The target is a tautomerase cis-CaaD-like domain-containing protein from an Acidimicrobiaceae bacterium. Its site consists mainly of β-strands and their flanking loops, and the binder is a nanobody. Every structure and outcome here comes from computational prediction, with nothing measured in the lab.

Target sequence: MPFYHAIVRPEVLAPADREALSKDVTNVHCDVTGAPRTFVHVLYTVDDANRLPDDIDVLYRANIRSGRTTEQKAELTTRLQNATAERTSASASRVAIHIEETEASFVMEGGSLLPEPGSPEEEAWKALDT

Starting nanobody: QVQLQESGGGLVQAGGSLRLSCTTSGLTINEAVISWFRQAPGEEREFVGAIEYILGDTDYADSVKGRFTISRDNAKNTFYLQMNSLKTEDTAVYYCAASTVISNYRPEDYDYWGQGTQVTVSS

The two are predicted to dock like this:
Amino acid sequence: MPFYHAIVRPEVLAPADREALSKDVTNVHCDVTGAPRTFVHVLYTVDDANRLPDDIDVLYRANIRSGRTTEQKAELTTRLQNATAERTSASASRVAIHIEETEASFVMEGGSLLPEPGSPEEEAWKALDT
Amino acid sequence: QVQLQESGGGLVQAGGSLRLSCTTSGLTINEAVISWFRQAPGEEREFVGAIEYILGDTDYADSVKGRFTISRDNAKNTFYLQMNSLKTEDTAVYYCAASTVISNYRPEDYDYWGQGTQVTVSS
């Protein structure tokens, strides 16, 4: 965790470009939050059912730990919009980010409890940067 | 600035129907959810239902499932709560609210609130 689910309008993002976009999403998340890159996950779904409204090309459903500040969430949003616009045919204004917050106490990762933001356990967890 | 205004409240007999409106301004693609809450006198605000702003998926409190439906009209910037098969326990002030975050639908997670509209269900 965190977990980013990108719902993408058909032909907005070539499958071959998912790796580059995923690295950008990972870098944005880690720069804003300090999380290790290894634990950032990106899932892609193509909107074949045409559920996205006509003015949206990409929707991220971002599940992140609770305890991020309003400023961090706003920065995540802006930087994800810009990074996505650089990698896809979407303009930033057509990229939406909806954040879901999950308390770290409800998350197990690799068999261990996810640390709270700002805790001593988080510093050890960040040192796992792999 | 996001602004929300409820309307359509009133007095209705049990078993009846009522449609509430939430007229919105200033919503952006970054708003994640529009929700209805209600509050009876002396009680805390209670989640009624939600609609995800972009995909339109809806979720409802168990107490209203099958009776209440949320919908939207993009041309009017308006969200609706259709309330059918009303019961006296549905009597409350109804609020619409907006948040950039989807969580457990706790009132404290919502940044923007309307002023509320009274619904009274008589037996």

Residues are numbered sequentially along each chain, not by an antibody scheme. All substitutions are in the nanobody, and each variant is built on and compared with the best so far, the working design.

Ala32→Asn + Val101→Ala underperforms the starting design in silico. Originally, Ala32 in CDR1 rests against target His98, and Val101 in CDR3 against target Ile99 and Glu101. The variant cannot be placed reliably. Adding a larger polar group or trimming a nonpolar one could each disturb the fit along this strand.

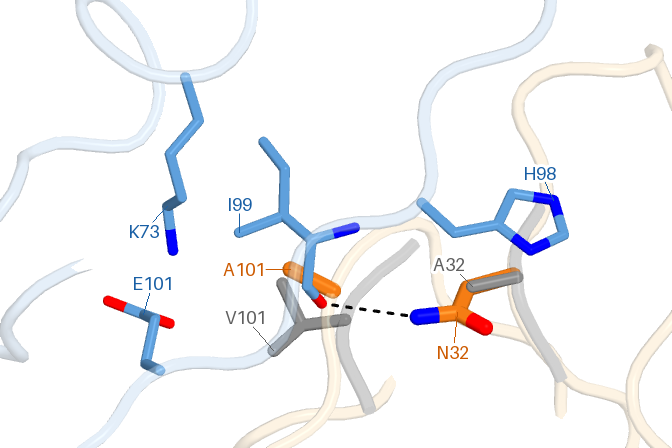
Val101→Ala and Ala32→Asn near target His98, Ile99 and Glu101, with old side chains gray, new ones orange and target residues blue. Throughout, dashed lines are the polar contacts of just the one model drawn; the text follows the consensus of the predictions, so the two can differ.

Ile54→Phe + Thr100→Val scores below the starting design. Ile54 in CDR2 sits among target Pro53, Ile56, Leu59 and His98, while Thr100 in CDR3 only grazes target Ile99. No dependable complex emerges. A rigid ring may fit poorly at 54, though its effect cannot be separated from the valine's.

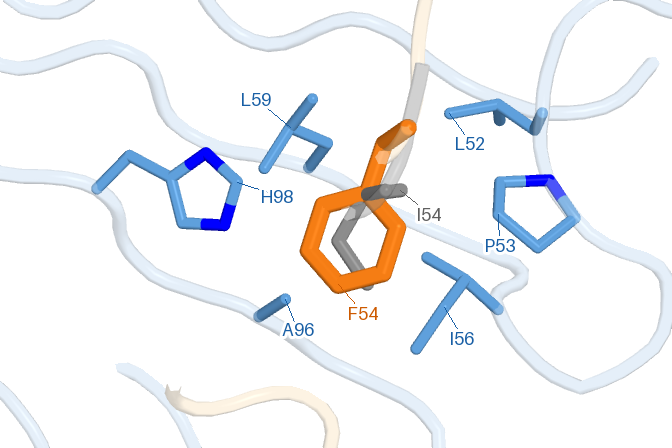
Ile54→Phe among target Pro53, Ile56, Leu59 and His98.

Asn30→Gln + Leu55→Phe leaves the predicted outcome about level, so the starting design stays. In CDR1, position 30 trades a hydrogen bond to target Gln81 for bonds to the backbone of target Val95 and Ile97. In CDR2, Phe55 reaches target Ile7 in place of Leu52. Binder Thr100 gains a backbone bond, but binder Asp57 loses its salt bridges to target Arg51 and Arg61, so gains and losses may cancel.

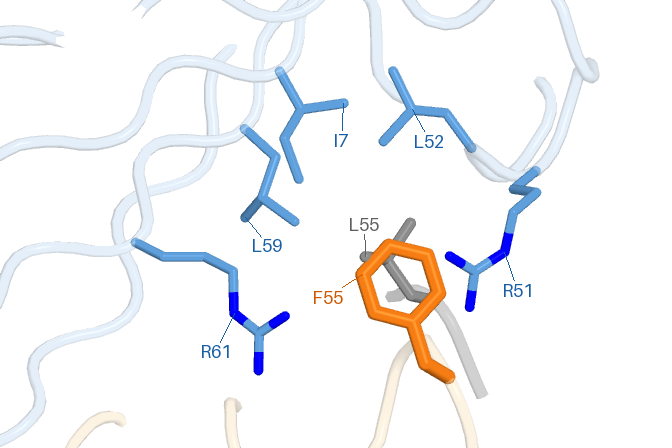
Leu55→Phe beside target Ile7, Arg51, Leu52 and Leu59.

With Glu31→Val + Ile54→Gly, the modelled interface improves, and this becomes the working design. Position 31 in CDR1 keeps its backbone hydrogen bond to target His98. Glycine gives up most of the isoleucine's packing, but neighboring binder Tyr53 now hydrogen-bonds to target Asp55 and leans on target Ile56. Binder Asn30 also bonds to the backbone of target Ile97, while binder Leu55 and Asp57 lose target Leu59 and Arg61, respectively. Glycine's small size and flexibility may let the tyrosine settle in, although Val31 could contribute too.

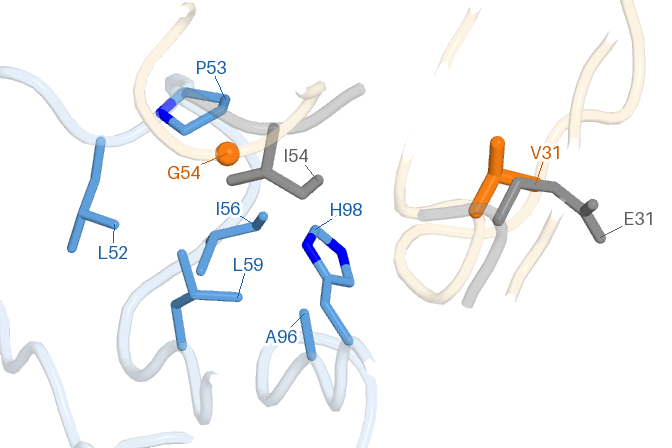
Ile54→Gly and Glu31→Val with target Pro53, Ile56, Leu59 and His98.

Asn30→Arg + Tyr53→Phe scores far below the working design. Asn30 had bonded to the backbone of target Ile97, and Tyr53 to target Asp55. Phenylalanine lacks the tyrosine's hydroxyl, and arginine puts a long, charged chain where a short amide sat. Either could matter, but the variant's placement is too uncertain to tell.

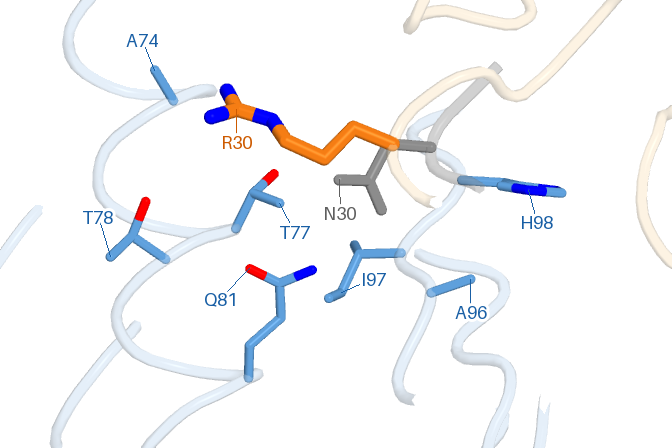
Asn30→Arg near target Gln81, Ala96, Ile97 and His98.

Val101→Leu + Ile102→Leu outperforms the working design in silico, and both CDR3 leucines are carried forward. Leu101 touches target Ile99 and Glu101, as valine did. Leu102 retains the backbone-to-backbone hydrogen bond with target Ile99 and extends its packing from target Glu100 to His98 and Ile99. Binder Tyr53 also gains packing against target Asp55. Leucine branches farther from the backbone than either predecessor, which may help it cover the strand.

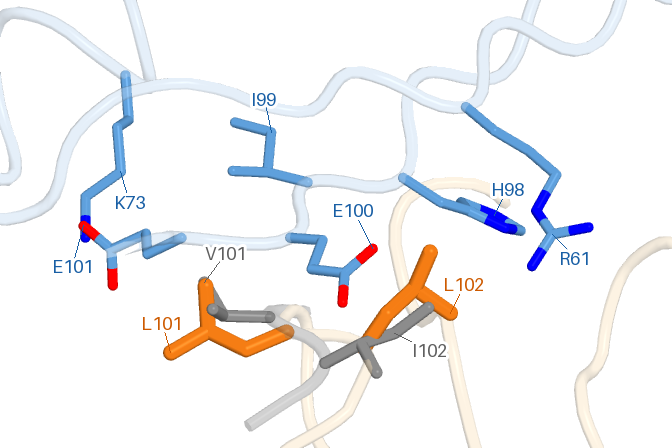
Ile102→Leu and Val101→Leu along target His98, Ile99, Glu100 and Glu101.

Gly54→Leu + Asp57→Asn is expected to be a weaker binder than the working design. Leu54 restores packing against target Pro53, Ile56 and His98, yet binder Tyr53 loses its hold on target Pro53 and its hydrogen bond to target Asp55. At CDR2 position 57, the salt bridge to target Arg51 becomes a hydrogen bond. Competition with the tyrosine and loss of the charge are both plausible costs.

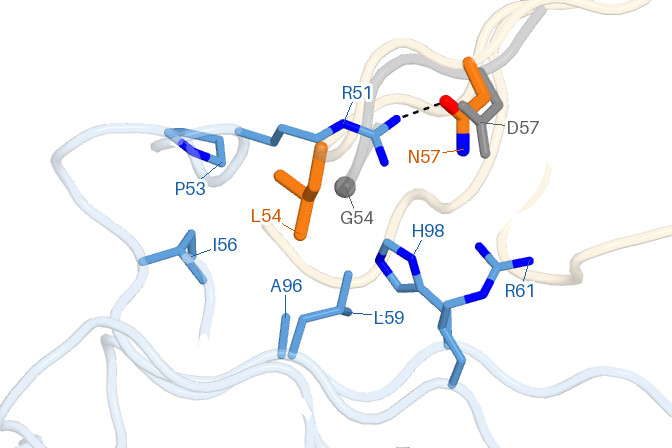
Gly54→Leu and Asp57→Asn with target Arg51, Pro53, Ile56 and His98.

Under Ile29→Leu + Tyr53→Trp, the modelled interface deteriorates sharply. Ile29 in CDR1 spans target Asp55, Ile56, Arg94, Val95 and Ala96, and makes a backbone hydrogen bond to target His98. Leucine picks up target Ser93 but loses that bond, along with target Asp55 and Val95. Tryptophan keeps most of the tyrosine's packing but no longer engages target Asp55. Similar chemistry seems insufficient when the shape changes.

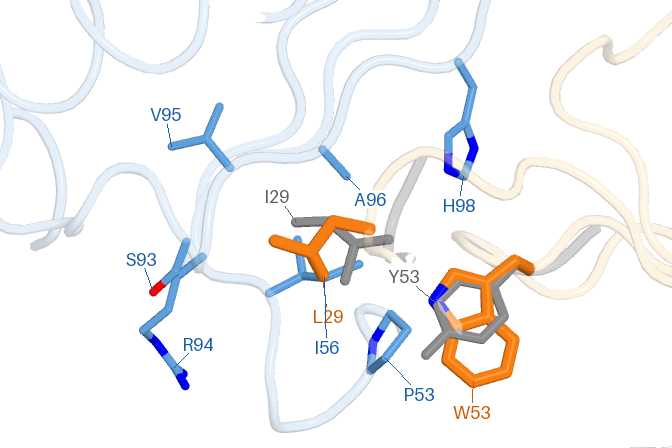
Ile29→Leu and Tyr53→Trp near target Pro53, Ile56, Arg94, Ala96 and His98.

Asn30→Ser + Leu102→Thr underperforms by a wide margin in silico. Serine drops the bond to target Ile97 and finds no lasting partner. Thr102 only brushes target His98 through Glu100, without the backbone bond to target Ile99, and binder Ile29 and Tyr53 both lose contacts with target His98. A short polar residue at 102 may loosen the whole strand contact, though the serine could share the blame.

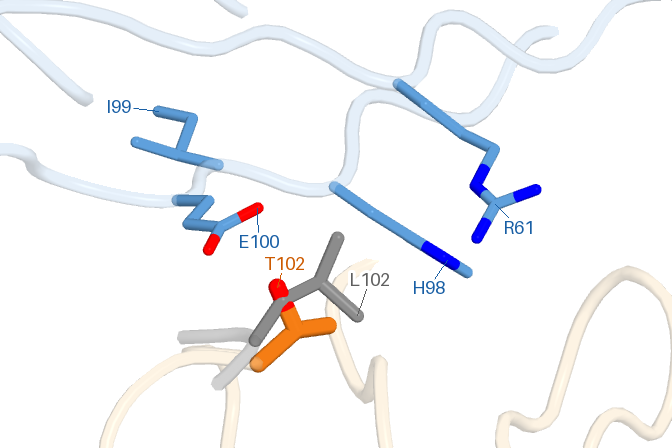
Leu102→Thr beside target His98, Ile99 and Glu100.

Gly54→Phe + Leu55→Asp is expected to bind much more weakly. In the working design, Leu55 lies against target Ile7 and Arg51, with a backbone hydrogen bond to the latter, and Gly54 makes only glancing contacts. The variant has no convincing docked position. Aspartate might seem a good partner for arginine, but it removes nonpolar surface, and the ring at 54 may crowd the loop.

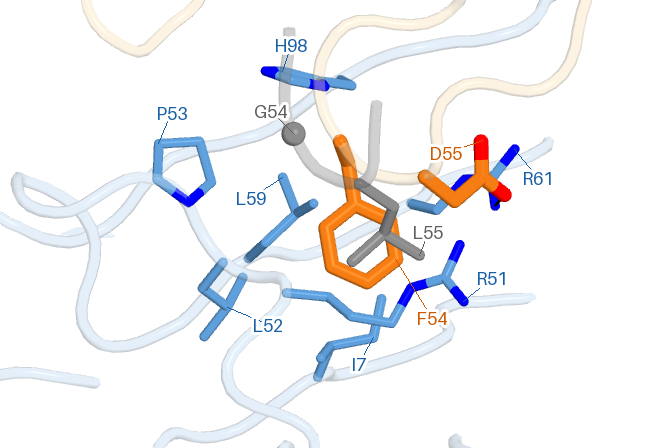
Gly54→Phe and Leu55→Asp with target Ile7, Arg51, Pro53 and Leu59.

Ile29→Val + Gly54→Ser scores far below the working design. Valine shortens a side chain that reaches both target Ile56 and the stretch from Arg94 to Ala96, while serine adds a polar group near target Pro53 and Leu59. Small as these changes are, the predicted arrangement becomes unreliable, suggesting tight tolerances at one or both positions.

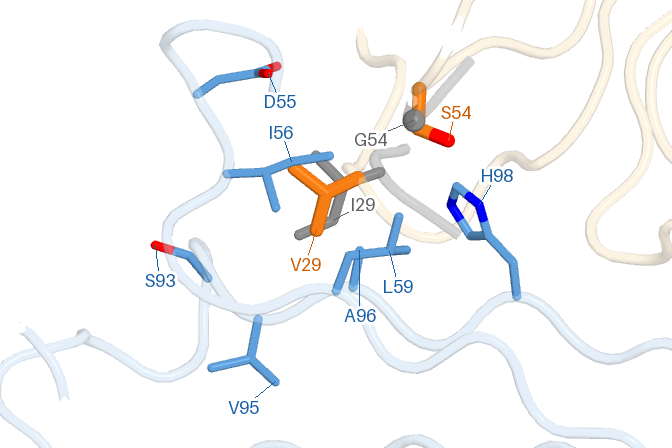
Ile29→Val and Gly54→Ser near target Ile56, Leu59, Val95 and Ala96.

With Tyr53→Glu + Leu55→Gln, the modelled interface deteriorates greatly. Tyr53 had covered target Pro53, Asp55, Ile56 and His98, and Leu55 had covered target Ile7 and Arg51. New contacts cannot be assigned with confidence. Two polar replacements probably sacrifice that packing, and the glutamate may also be repelled by target Asp55.

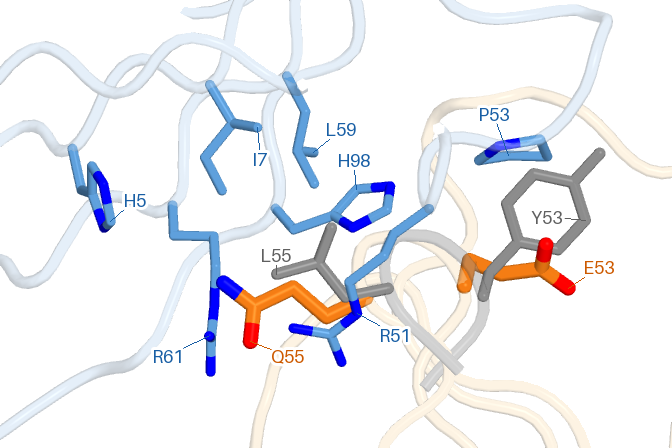
Leu55→Gln and Tyr53→Glu, laid onto the earlier design's pose, with target Ile7, Arg51, Pro53 and His98.

Asn30→Ser + Gly54→Arg heavily underperforms the working design in silico. It removes the amide at the position that bonded to target Ile97 and introduces a large cation where glycine skirted target Arg51, Pro53 and Leu59. Crowding or charge repulsion at 54 is a reasonable guess, but there is no trustworthy pose to check it against.

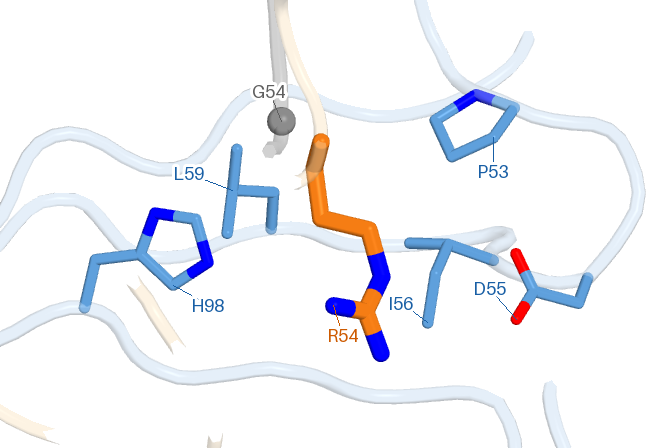
Gly54→Arg among target Pro53, Asp55, Ile56 and Leu59.

Ile29→Asn + Leu102→Ile is predicted to be a much weaker binder. Asn29 hydrogen-bonds to the backbone of target Ser93 and Val95, but of the isoleucine's broad packing only target Ala96 remains. Ile102 keeps the backbone bond to target Ile99 without the leucine's packing, and binder Tyr53 stops packing against target Asp55 and His98. The new hydrogen bonds apparently cannot repay so much lost contact.

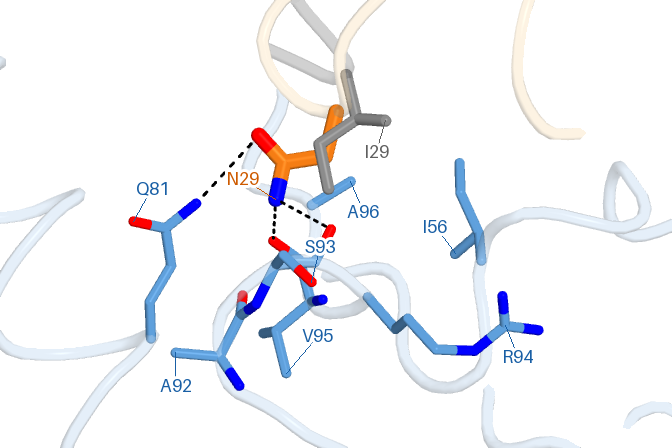
Ile29→Asn beside target Ile56, Ser93, Val95 and Ala96.

Asn30→Ser + Ser103→Gly scores above the working design and replaces it. Ser30 gives up the bond to target Ile97 and just grazes target His98, while Gly103 in CDR3 loses most of the serine's contact with target Glu100. These contacts do not explain the gain. The result does hint that the earlier Ser30 variants suffered from their other substitutions, unless Gly103 compensates here.

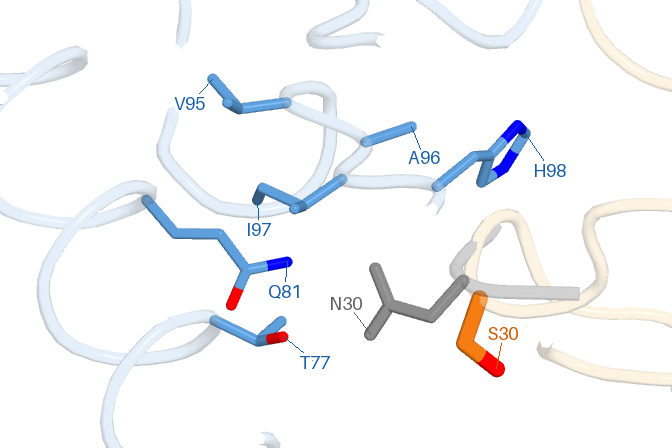
Asn30→Ser near target Gln81, Ile97 and His98.

Tyr53→Trp + Leu101→Ala scores far below this new working design. Tryptophan again keeps target Pro53, Ile56 and His98 but loses the packing and hydrogen bond with target Asp55. Alanine scarcely reaches target Ile99, which leucine had covered, and binder Ile29 slips off target Asp55 and Arg94. The cost could arise in either loop or both.

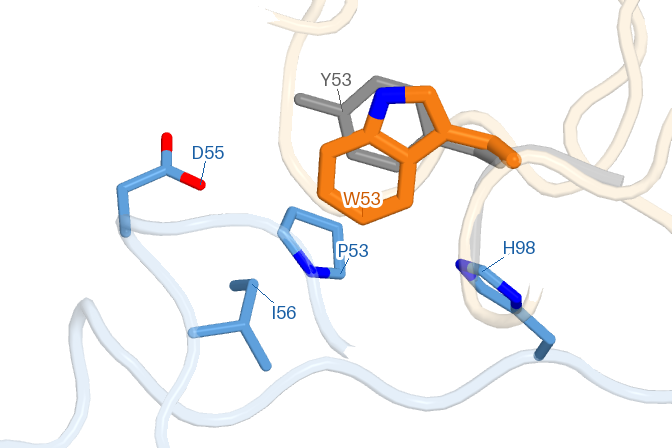
Tyr53→Trp with target Pro53, Asp55, Ile56 and His98.

For Ile29→Tyr + Leu55→Gly, the modelled interface deteriorates severely. A large ring replaces the isoleucine seated against target Ile56, Val95 and Ala96, and glycine removes the side chain lying on target Ile7, Arg51 and Leu52. No reliable binding mode is found, so overfilling one spot and emptying the other remains an inference.

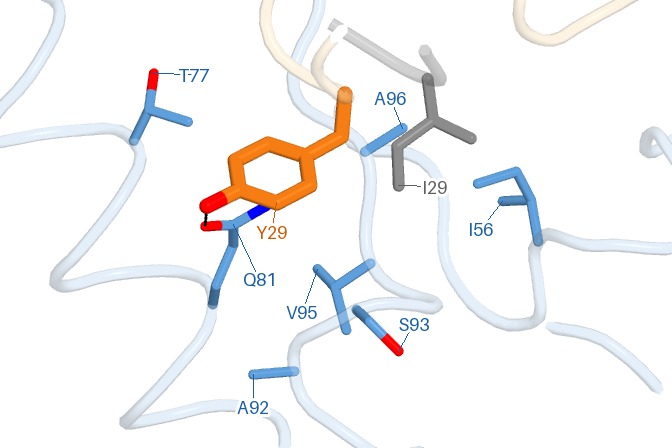
Ile29→Tyr near target Ile56, Ser93, Val95 and Ala96.

The best design overall carries Asn30→Ser + Glu31→Val + Ile54→Gly + Val101→Leu + Ile102→Leu + Ser103→Gly. It far outperforms the starting nanobody in silico, and its interface is predicted with confidence.

Final sequence: QVQLQESGGGLVQAGGSLRLSCTTSGLTISVAVISWFRQAPGEEREFVGAIEYGLGDTDYADSVKGRFTISRDNAKNTFYLQMNSLKTEDTAVYYCAASTLLGNYRPEDYDYWGQGTQVTVSS

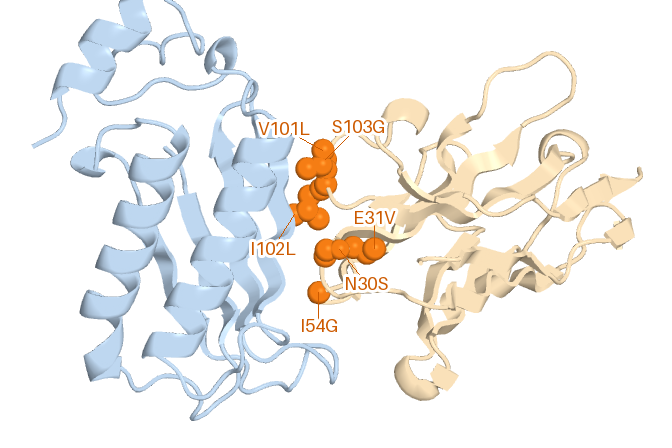
The whole final complex, with the target pale blue, the binder pale orange and side chains that differ from the start as orange spheres.

The predictions favor a binder that holds the target strand around His98 and Ile99 through backbone hydrogen bonds and covers it with nonpolar side chains. Binder positions 29, 31 and 102 supply those bonds, while Ala32 and the leucines at 101 and 102 supply the cover. Isoleucine is favored at 29, where it bridges target Ile56 and the stretch from Arg94 to Ala96. Small residues suffice at binder positions 30 and 103.

In CDR2, the favored arrangement is a tyrosine at 53, offering both a ring for packing and a hydrogen bond to target Asp55, with glycine beside it at 54. A sizeable hydrophobic residue at 55 lies on target Ile7 and Arg51, and binder Glu52 and Asp57 pair with target Arg61 and Arg51, respectively.

Because the substitutions came in pairs, these single-position preferences are inferred. With that limit, the predictions argue against adding a side chain at binder position 54, replacing Ile29 or Tyr53 even with close relatives, removing the charge at 57, and putting small or polar residues in place of the leucines at 55, 101 and 102.